# A minibinder against a Pseudomonas NTF2 fold immunity protein

The target, an NTF2 fold immunity protein domain-containing protein from Pseudomonas (possibly a single domain of it): MGLLMSSFCLSTVLVVQGQLKLFTMYSGMGKSSMAKYSETNLSDECVMVLKGFMSDMHDWETECYKKSVENFDDDLHGSDVEEVMRSELLNIFNKYVLKGGRNYDRVENLVCGRHPEYDEESDQIEVVGVGEKGVSVVIKKTKGLASLFRLTLSLTDGVFMIASRELQSGGRWQKTYI

The 69-residue starting minibinder: MSIEERLEKIVKKYPPELRKIVLEEFEKNGGKLVASFFSDAIYSNKESKELKFRLLVELEDLYDELKKE

The site was broad. Binder helix 4 ran from target E82, past Y65, S68 and F72, to the target loops G113–H115 and G144–A146. Binder helix 3 lay against target R102, V111, L167 and Y177, and helix 2 reached target S169 and G170.

All structures and outcomes here come from prediction and may not reflect real binding.

## 1. E60I and Y63L

Binder E60 lay along target G113–H115, hydrogen-bonding to the backbone of R114 and H115, while Y63 rested against target G144–A146. Per the model, swapping both probably lowered affinity sharply.

No reliable complex emerged. Isoleucine cannot make the glutamate's hydrogen bonds, a plausible cause, though Y63L may have contributed.

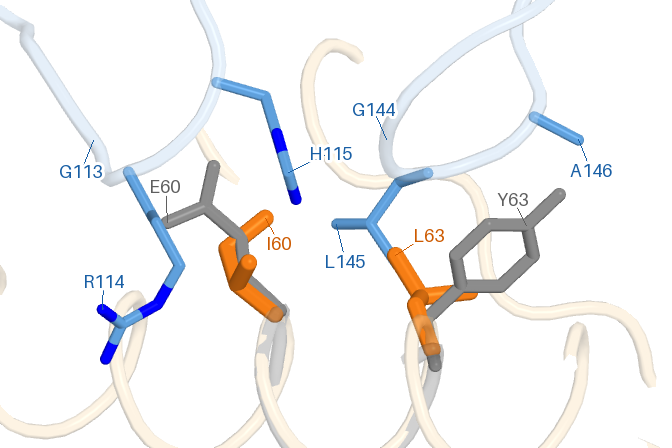
E60I and Y63L overlaid on the earlier pose near target G113–H115 and G144–A146, with old side chains gray, new ones orange and target residues blue. Dashes in these pictures mark polar contacts in a single prediction; a bond that most other predictions lack is treated as absent in the text.

## 2. F53V and R54L

In helix 4, F53 sat against target Y65, S68 and F72, and R54 also touched F72. The double mutation compromised predicted affinity.

V53 kept Y65 and F72 but lost S68, L54 still met F72, and binder V57 picked up Y65. Valine probably filled this aromatic patch less well, although the swaps cannot be separated.

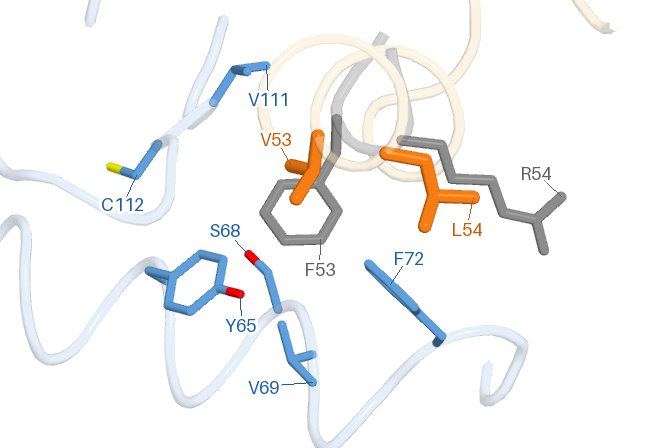
F53V and R54L beside target Y65, S68, V69 and F72.

## 3. E58D and Y63Q

Binder E58 had no consistent partner on the target, whereas Y63 covered the target's G144–A146 loop. In this variant, the modelled interaction was strengthened, and it became the working design.

D58 stayed off the interface. Q63 kept G144 and L145, and binder K67 gained a hydrogen bond to the G144 backbone, while V34 lost target S147. A slimmer, polar residue may have let the helix settle against the loop, but neither swap was tested alone.

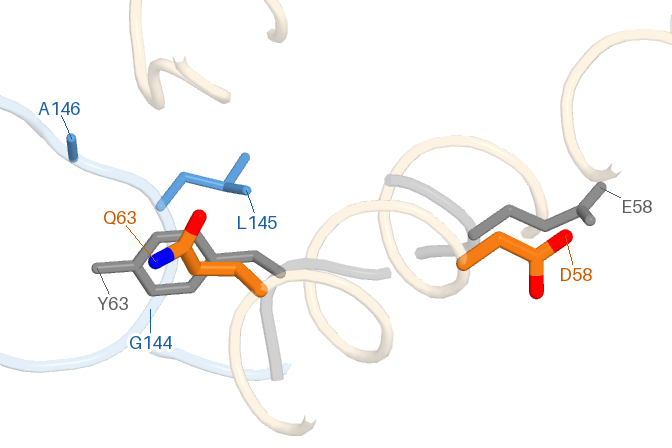
Y63Q and E58D, with target G144, L145 and A146.

## 4. A35V and L59Q

A35, in helix 3, touched target L145 and made a backbone hydrogen bond with A146. Binder L59 met L145 from helix 4. The takeaway for this pair: predicted binding deteriorated badly.

The model could not place the binder with confidence. Valine may have crowded the backbone pairing, or glutamine may have spoiled the hydrophobic cover over L145.

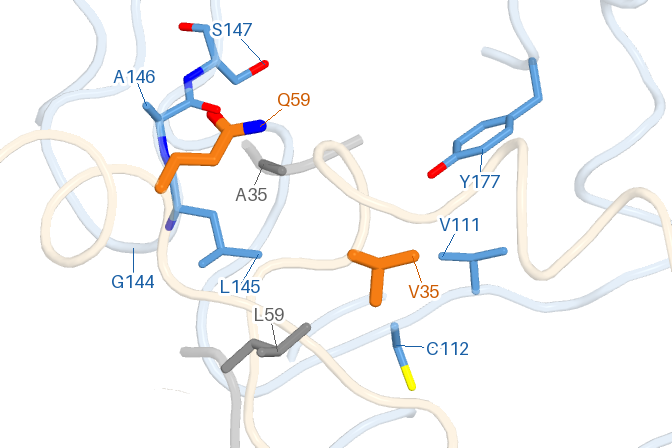
A35V and L59Q superimposed on the earlier pose, near target V111 and G144–S147.

## 5. A35Y and E60F

Binder A35 sat against target L145 and A146, and E60 bonded to the target's R114–H115 backbone while also touching L145. According to the model, these swaps probably cost a great deal of affinity.

The docking became uncertain. Both rings likely demanded more room than was available, and phenylalanine offers the backbone no polar partner.

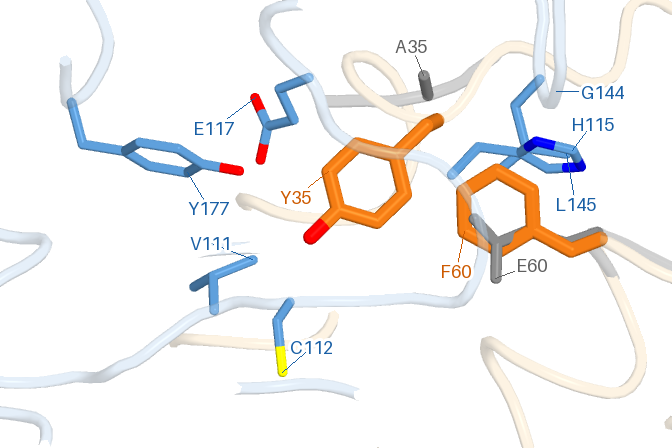
E60F and A35Y overlaid on the earlier pose, near target V111, H115 and L145.

## 6. K49I and E60D

Binder K49 formed a salt bridge with target E82, though close to the positive R86, and E60 held the target's R114–H115 backbone. The two mutations severely compromised expected affinity.

No dependable pose was found. Aspartate keeps the charge but is one carbon shorter, so reach may matter at position 60. Isoleucine's inability to form the salt bridge could also explain the result.

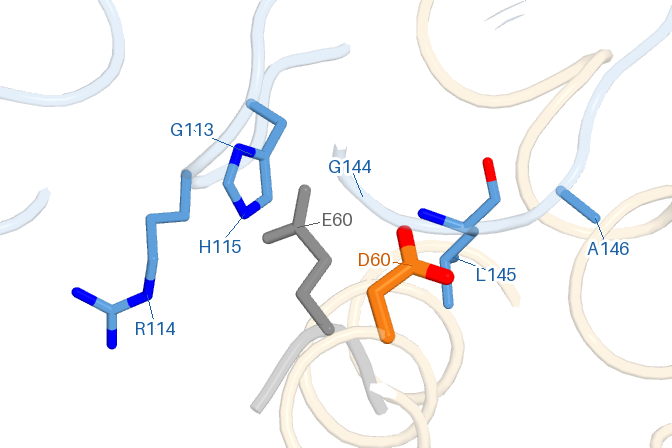
E60D set on the earlier pose, beside target G113–H115 and G144–A146.

## 7. N29D and L56T

N29, in helix 2, hydrogen-bonded to target S169 and the G170 backbone, and L56 lay over target G113. In this variant, the predicted interaction was weakened.

D29 retained both hydrogen bonds but sat less snugly against S169. T56 only grazed target C112 and G113, while binder F53 gained C112. I suspect the lost leucine, since glycine leaves exposed backbone that a longer hydrophobic side chain can cover.

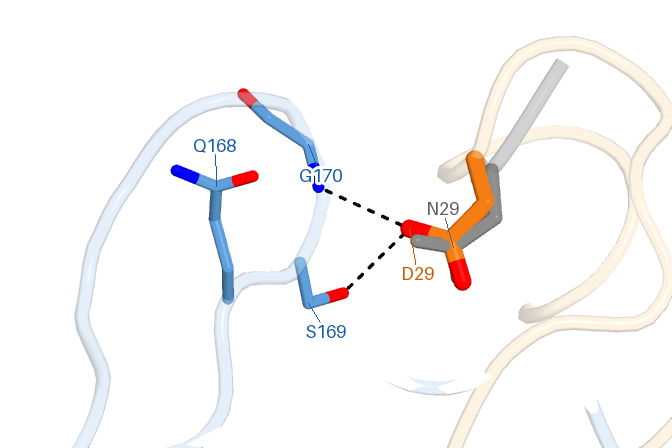
N29D beside target Q168, S169 and G170.

## 8. F37Y and E60I

F37, in helix 3, leaned on target L167 and S169, and E60 spanned target G113–H115. The upshot was that computed binding deteriorated steeply.

The binder had no well-defined placement. E60I had now given this result with different companions, which pointed toward position 60 and left the tyrosine's effect unresolved.

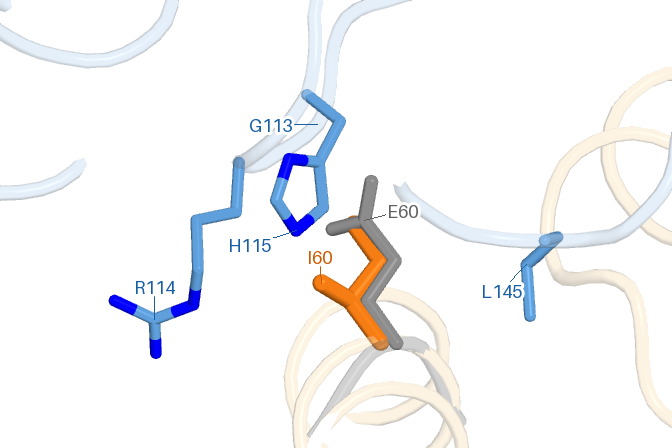
E60I overlaid on the earlier pose, with target G113–H115 and L145.

## 9. F53Y and E60A

In the working design, F53 contacted target Y65, S68 and V69, while E60 bonded to the target's R114–H115 backbone. Per the model, the pair probably lowered affinity greatly.

The complex could not be modelled reliably. Alanine is too small to clash, so any harm at position 60 likely came from missing interactions, though F53Y may share the blame.

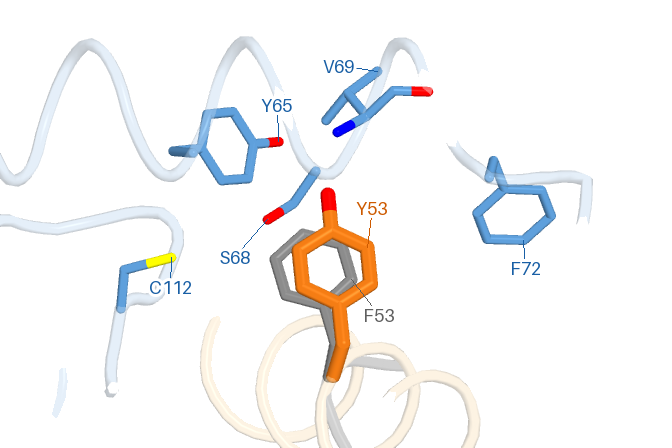
F53Y superimposed on the earlier pose, among target Y65, S68, V69 and F72.

## 10. V34A and S39L

Binder V34, in the loop before helix 3, only brushed target L145 and A146, and S39 was similarly light on target V111 and Y177. These mutations spared predicted affinity, and the working design stayed as it was.

A34 remained marginal. L39 made fuller contact with target V111, E117 and Y177, while binder K49 lost some contact with E82. The added hydrophobic surface brought no evident net gain.

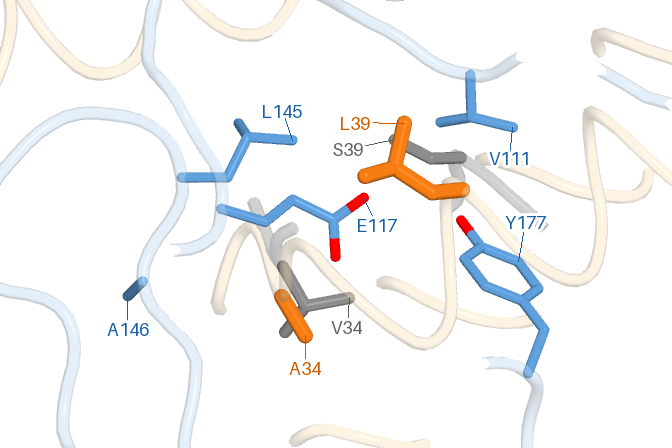
S39L and V34A near target V111, E117, L145, A146 and Y177.

## 11. S36E and Q63Y

Binder S36 touched target L167, and Q63 lay against target G144 and L145. In this variant, the modelled interaction was greatly weakened.

E36 hydrogen-bonded to target S147 but also pressed against the acidic E117. Y63 added target H115 and a hydrogen bond to the L145 backbone. Meanwhile binder K28 and N29 let go of G170, and L33 lost its backbone bond with A146. The larger side chains may have levered the binder away from those contacts.

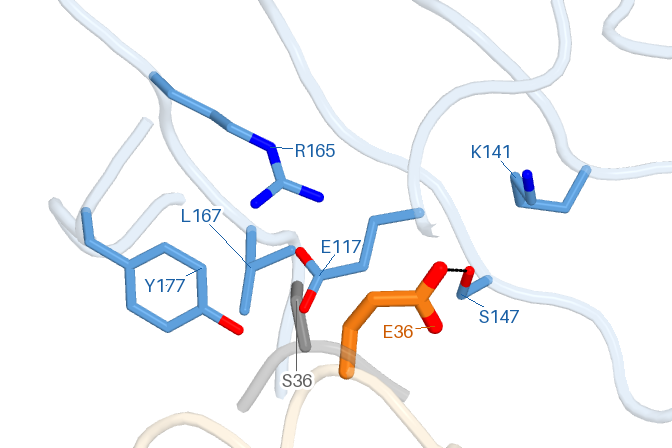
S36E among target E117, S147, R165 and L167.

## 12. Y43F and F53Y

Binder Y43 rested on target V111, and F53 on target Y65, S68 and V69. The takeaway for moving these hydroxyls: expected binding deteriorated sharply.

F43 shifted to target D105, N109 and Y177, and Y53 met Y65, S68, F72 and C112. A hydroxyl might be awkward in that largely nonpolar patch, but the contacts do not explain so large a drop.

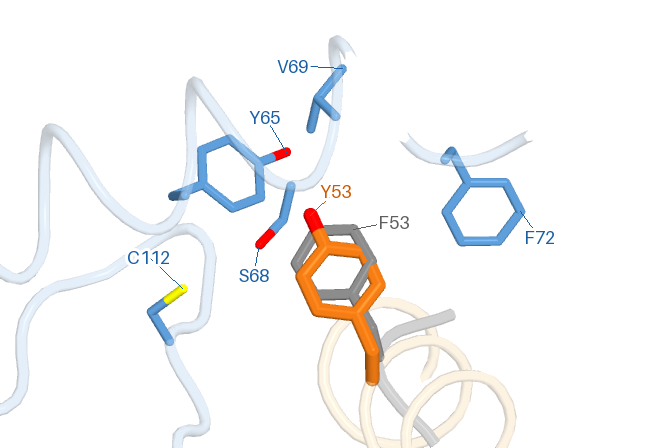
F53Y with target Y65, S68, V69, F72 and C112.

## 13. F53L and Q63W

Binder F53 occupied the target patch around Y65, and Q63 bordered target G144 and L145. By the model's estimate, these swaps probably reduced affinity heavily.

L53 touched S68 and F72 but not Y65, and W63 kept only L145. Binder D64 gained a salt bridge with target R114, but K28 lost G170 and L33 lost its bond to A146. Those losses also accompanied Q63Y, suggesting that a ring at 63 displaced the binder.

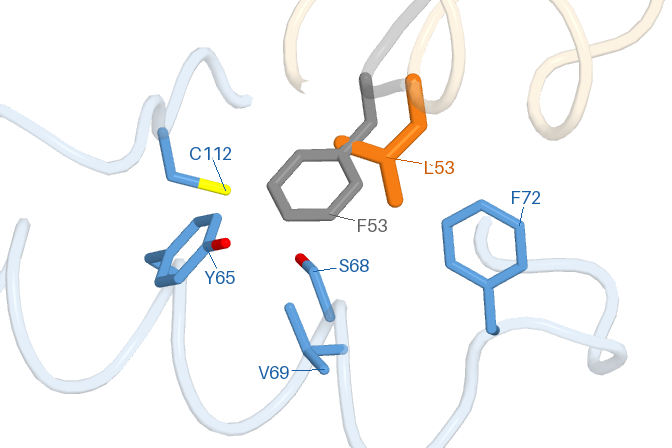
F53L beside target Y65, S68, V69 and F72.

## 14. F53L and E60K

Binder F53 lay against target Y65, S68 and V69, and E60 accepted hydrogen bonds from the target's R114–H115 backbone. The combined mutation badly compromised computed affinity.

No trustworthy arrangement emerged. Lysine cannot accept those bonds and would bring positive charge near R114, while leucine may have underfilled its patch.

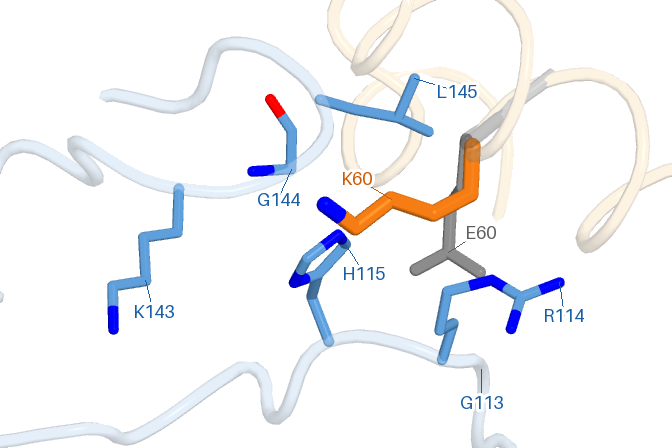
E60K overlaid on the earlier pose, near target G113–H115 and K143–L145.

## 15. E25Y and E60M

E25, in helix 2, just reached target S169, whereas E60 was closely engaged with target G113–H115 and L145. In this variant, the predicted interaction was far weaker.

The binder's position was again uncertain. Methionine has roughly glutamate's reach without its carboxylate, so length alone seemed insufficient, although E25Y was not tested separately.

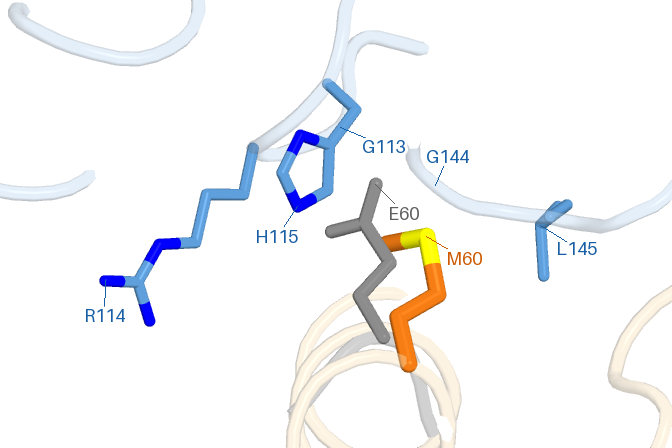
E60M beside target G113–H115, G144 and L145.

## 16. E50K and L66V

Binder E50 sat near target D74, acid beside acid, and L66 made no lasting target contact. The upshot here was that predicted binding improved, and this became the working design.

K50 hydrogen-bonded to the backbone of target F72, while V66 stayed clear of the target. Helix 3 contacts also changed: S39 gained hydrogen bonds to target R102 and T176, and Y43 reached D105, while F37 left L167 and S169 and D40 left Y177. Relief of charge repulsion is the likeliest explanation, though L66V may have helped indirectly.

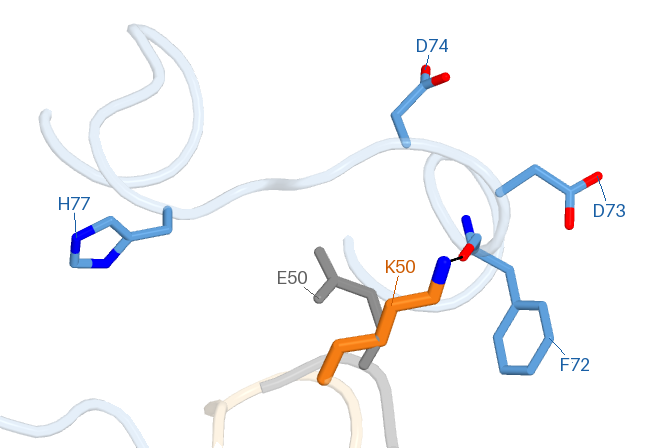
E50K beside target F72, D73, D74 and H77.

## 17. V22A and L56Y

V22, in helix 2, had no regular target contact, and L56 covered target G113. Per the model, the swaps probably lowered affinity substantially.

Y56 kept G113 and added target L145, but binder Q63 lost L145, K67 lost its bond to G144, and N29 loosened against S169. Tyrosine may have been too bulky here. A22, still away from the target, could also have weakened the binder's own packing.

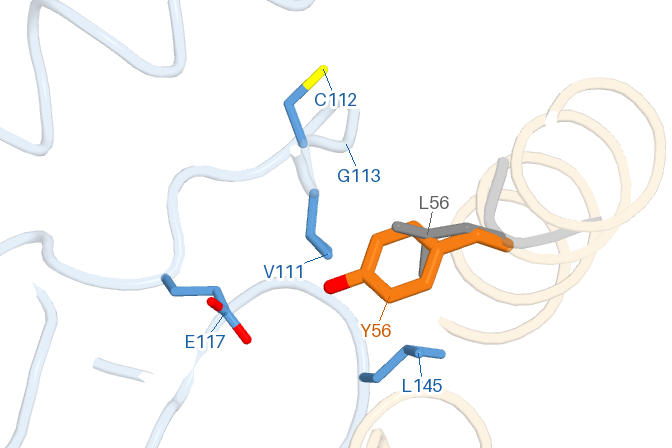
L56Y near target V111–G113, E117 and L145.

## 18. K28D and L59K

Binder K28 lay across target S169 and G170, and L59 against target L145. These mutations severely compromised expected affinity.

The model settled on no credible complex. As with L59Q, a polar side chain faced L145, which suggests that this contact needs to be hydrophobic. The short, acidic D28 may have added to the loss.

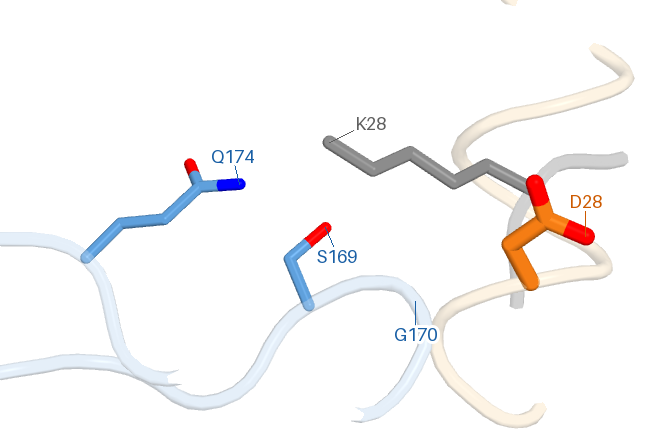
K28D superimposed on the earlier pose, near target S169, G170 and Q174.

## The final design

The best design was variant 16, carrying E50K, E58D, Y63Q and L66V. It had a confidently modelled interface and was predicted to bind far better than the start.

Its sequence: MSIEERLEKIVKKYPPELRKIVLEEFEKNGGKLVASFFSDAIYSNKESKKLKFRLLVDLEDLQDEVKKE

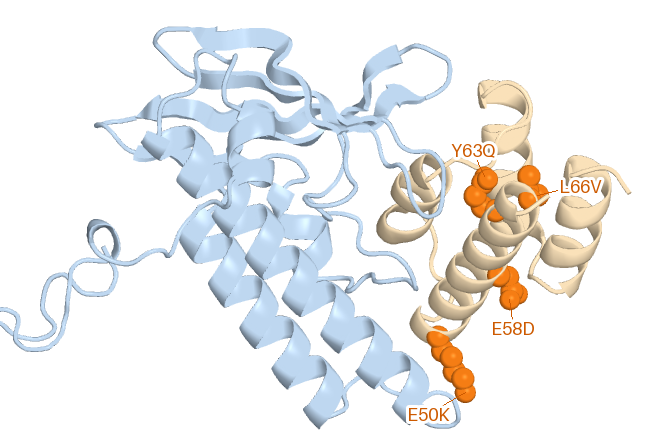
The whole final complex, with the target pale blue, the binder pale orange and side chains that differ from the start as orange spheres.

## What this target wants from a binder

The predictions favor an interface carried by helix 4, with the caveat that every swap came paired with another. The clearest preference was glutamate at binder position 60, bonded to the target's R114–H115 backbone. Every variant replacing it lost a reliable pose, whether the substitute was hydrophobic, small, positive or a shorter acid.

Around it, the model favored phenylalanine at 53 against target Y65, S68 and F72, leucine at 56 over target G113, and leucine at 59 with a small alanine at 35 against target L145. Lysine suited position 50, near the acidic target D74, and glutamine suited 63, beside the target's G144–A146 loop.

The predictions also support keeping the peripheral links: binder K49 to target E82, K28 and N29 to target S169 and G170, and the backbone bonds from L33 and A35 to target A146. Positions 34 and 39 looked tolerant. They argue against an acid at 50, polar residues at 59, larger side chains at 35, and aromatic rings at 56 or 63, whose local gains came with losses elsewhere.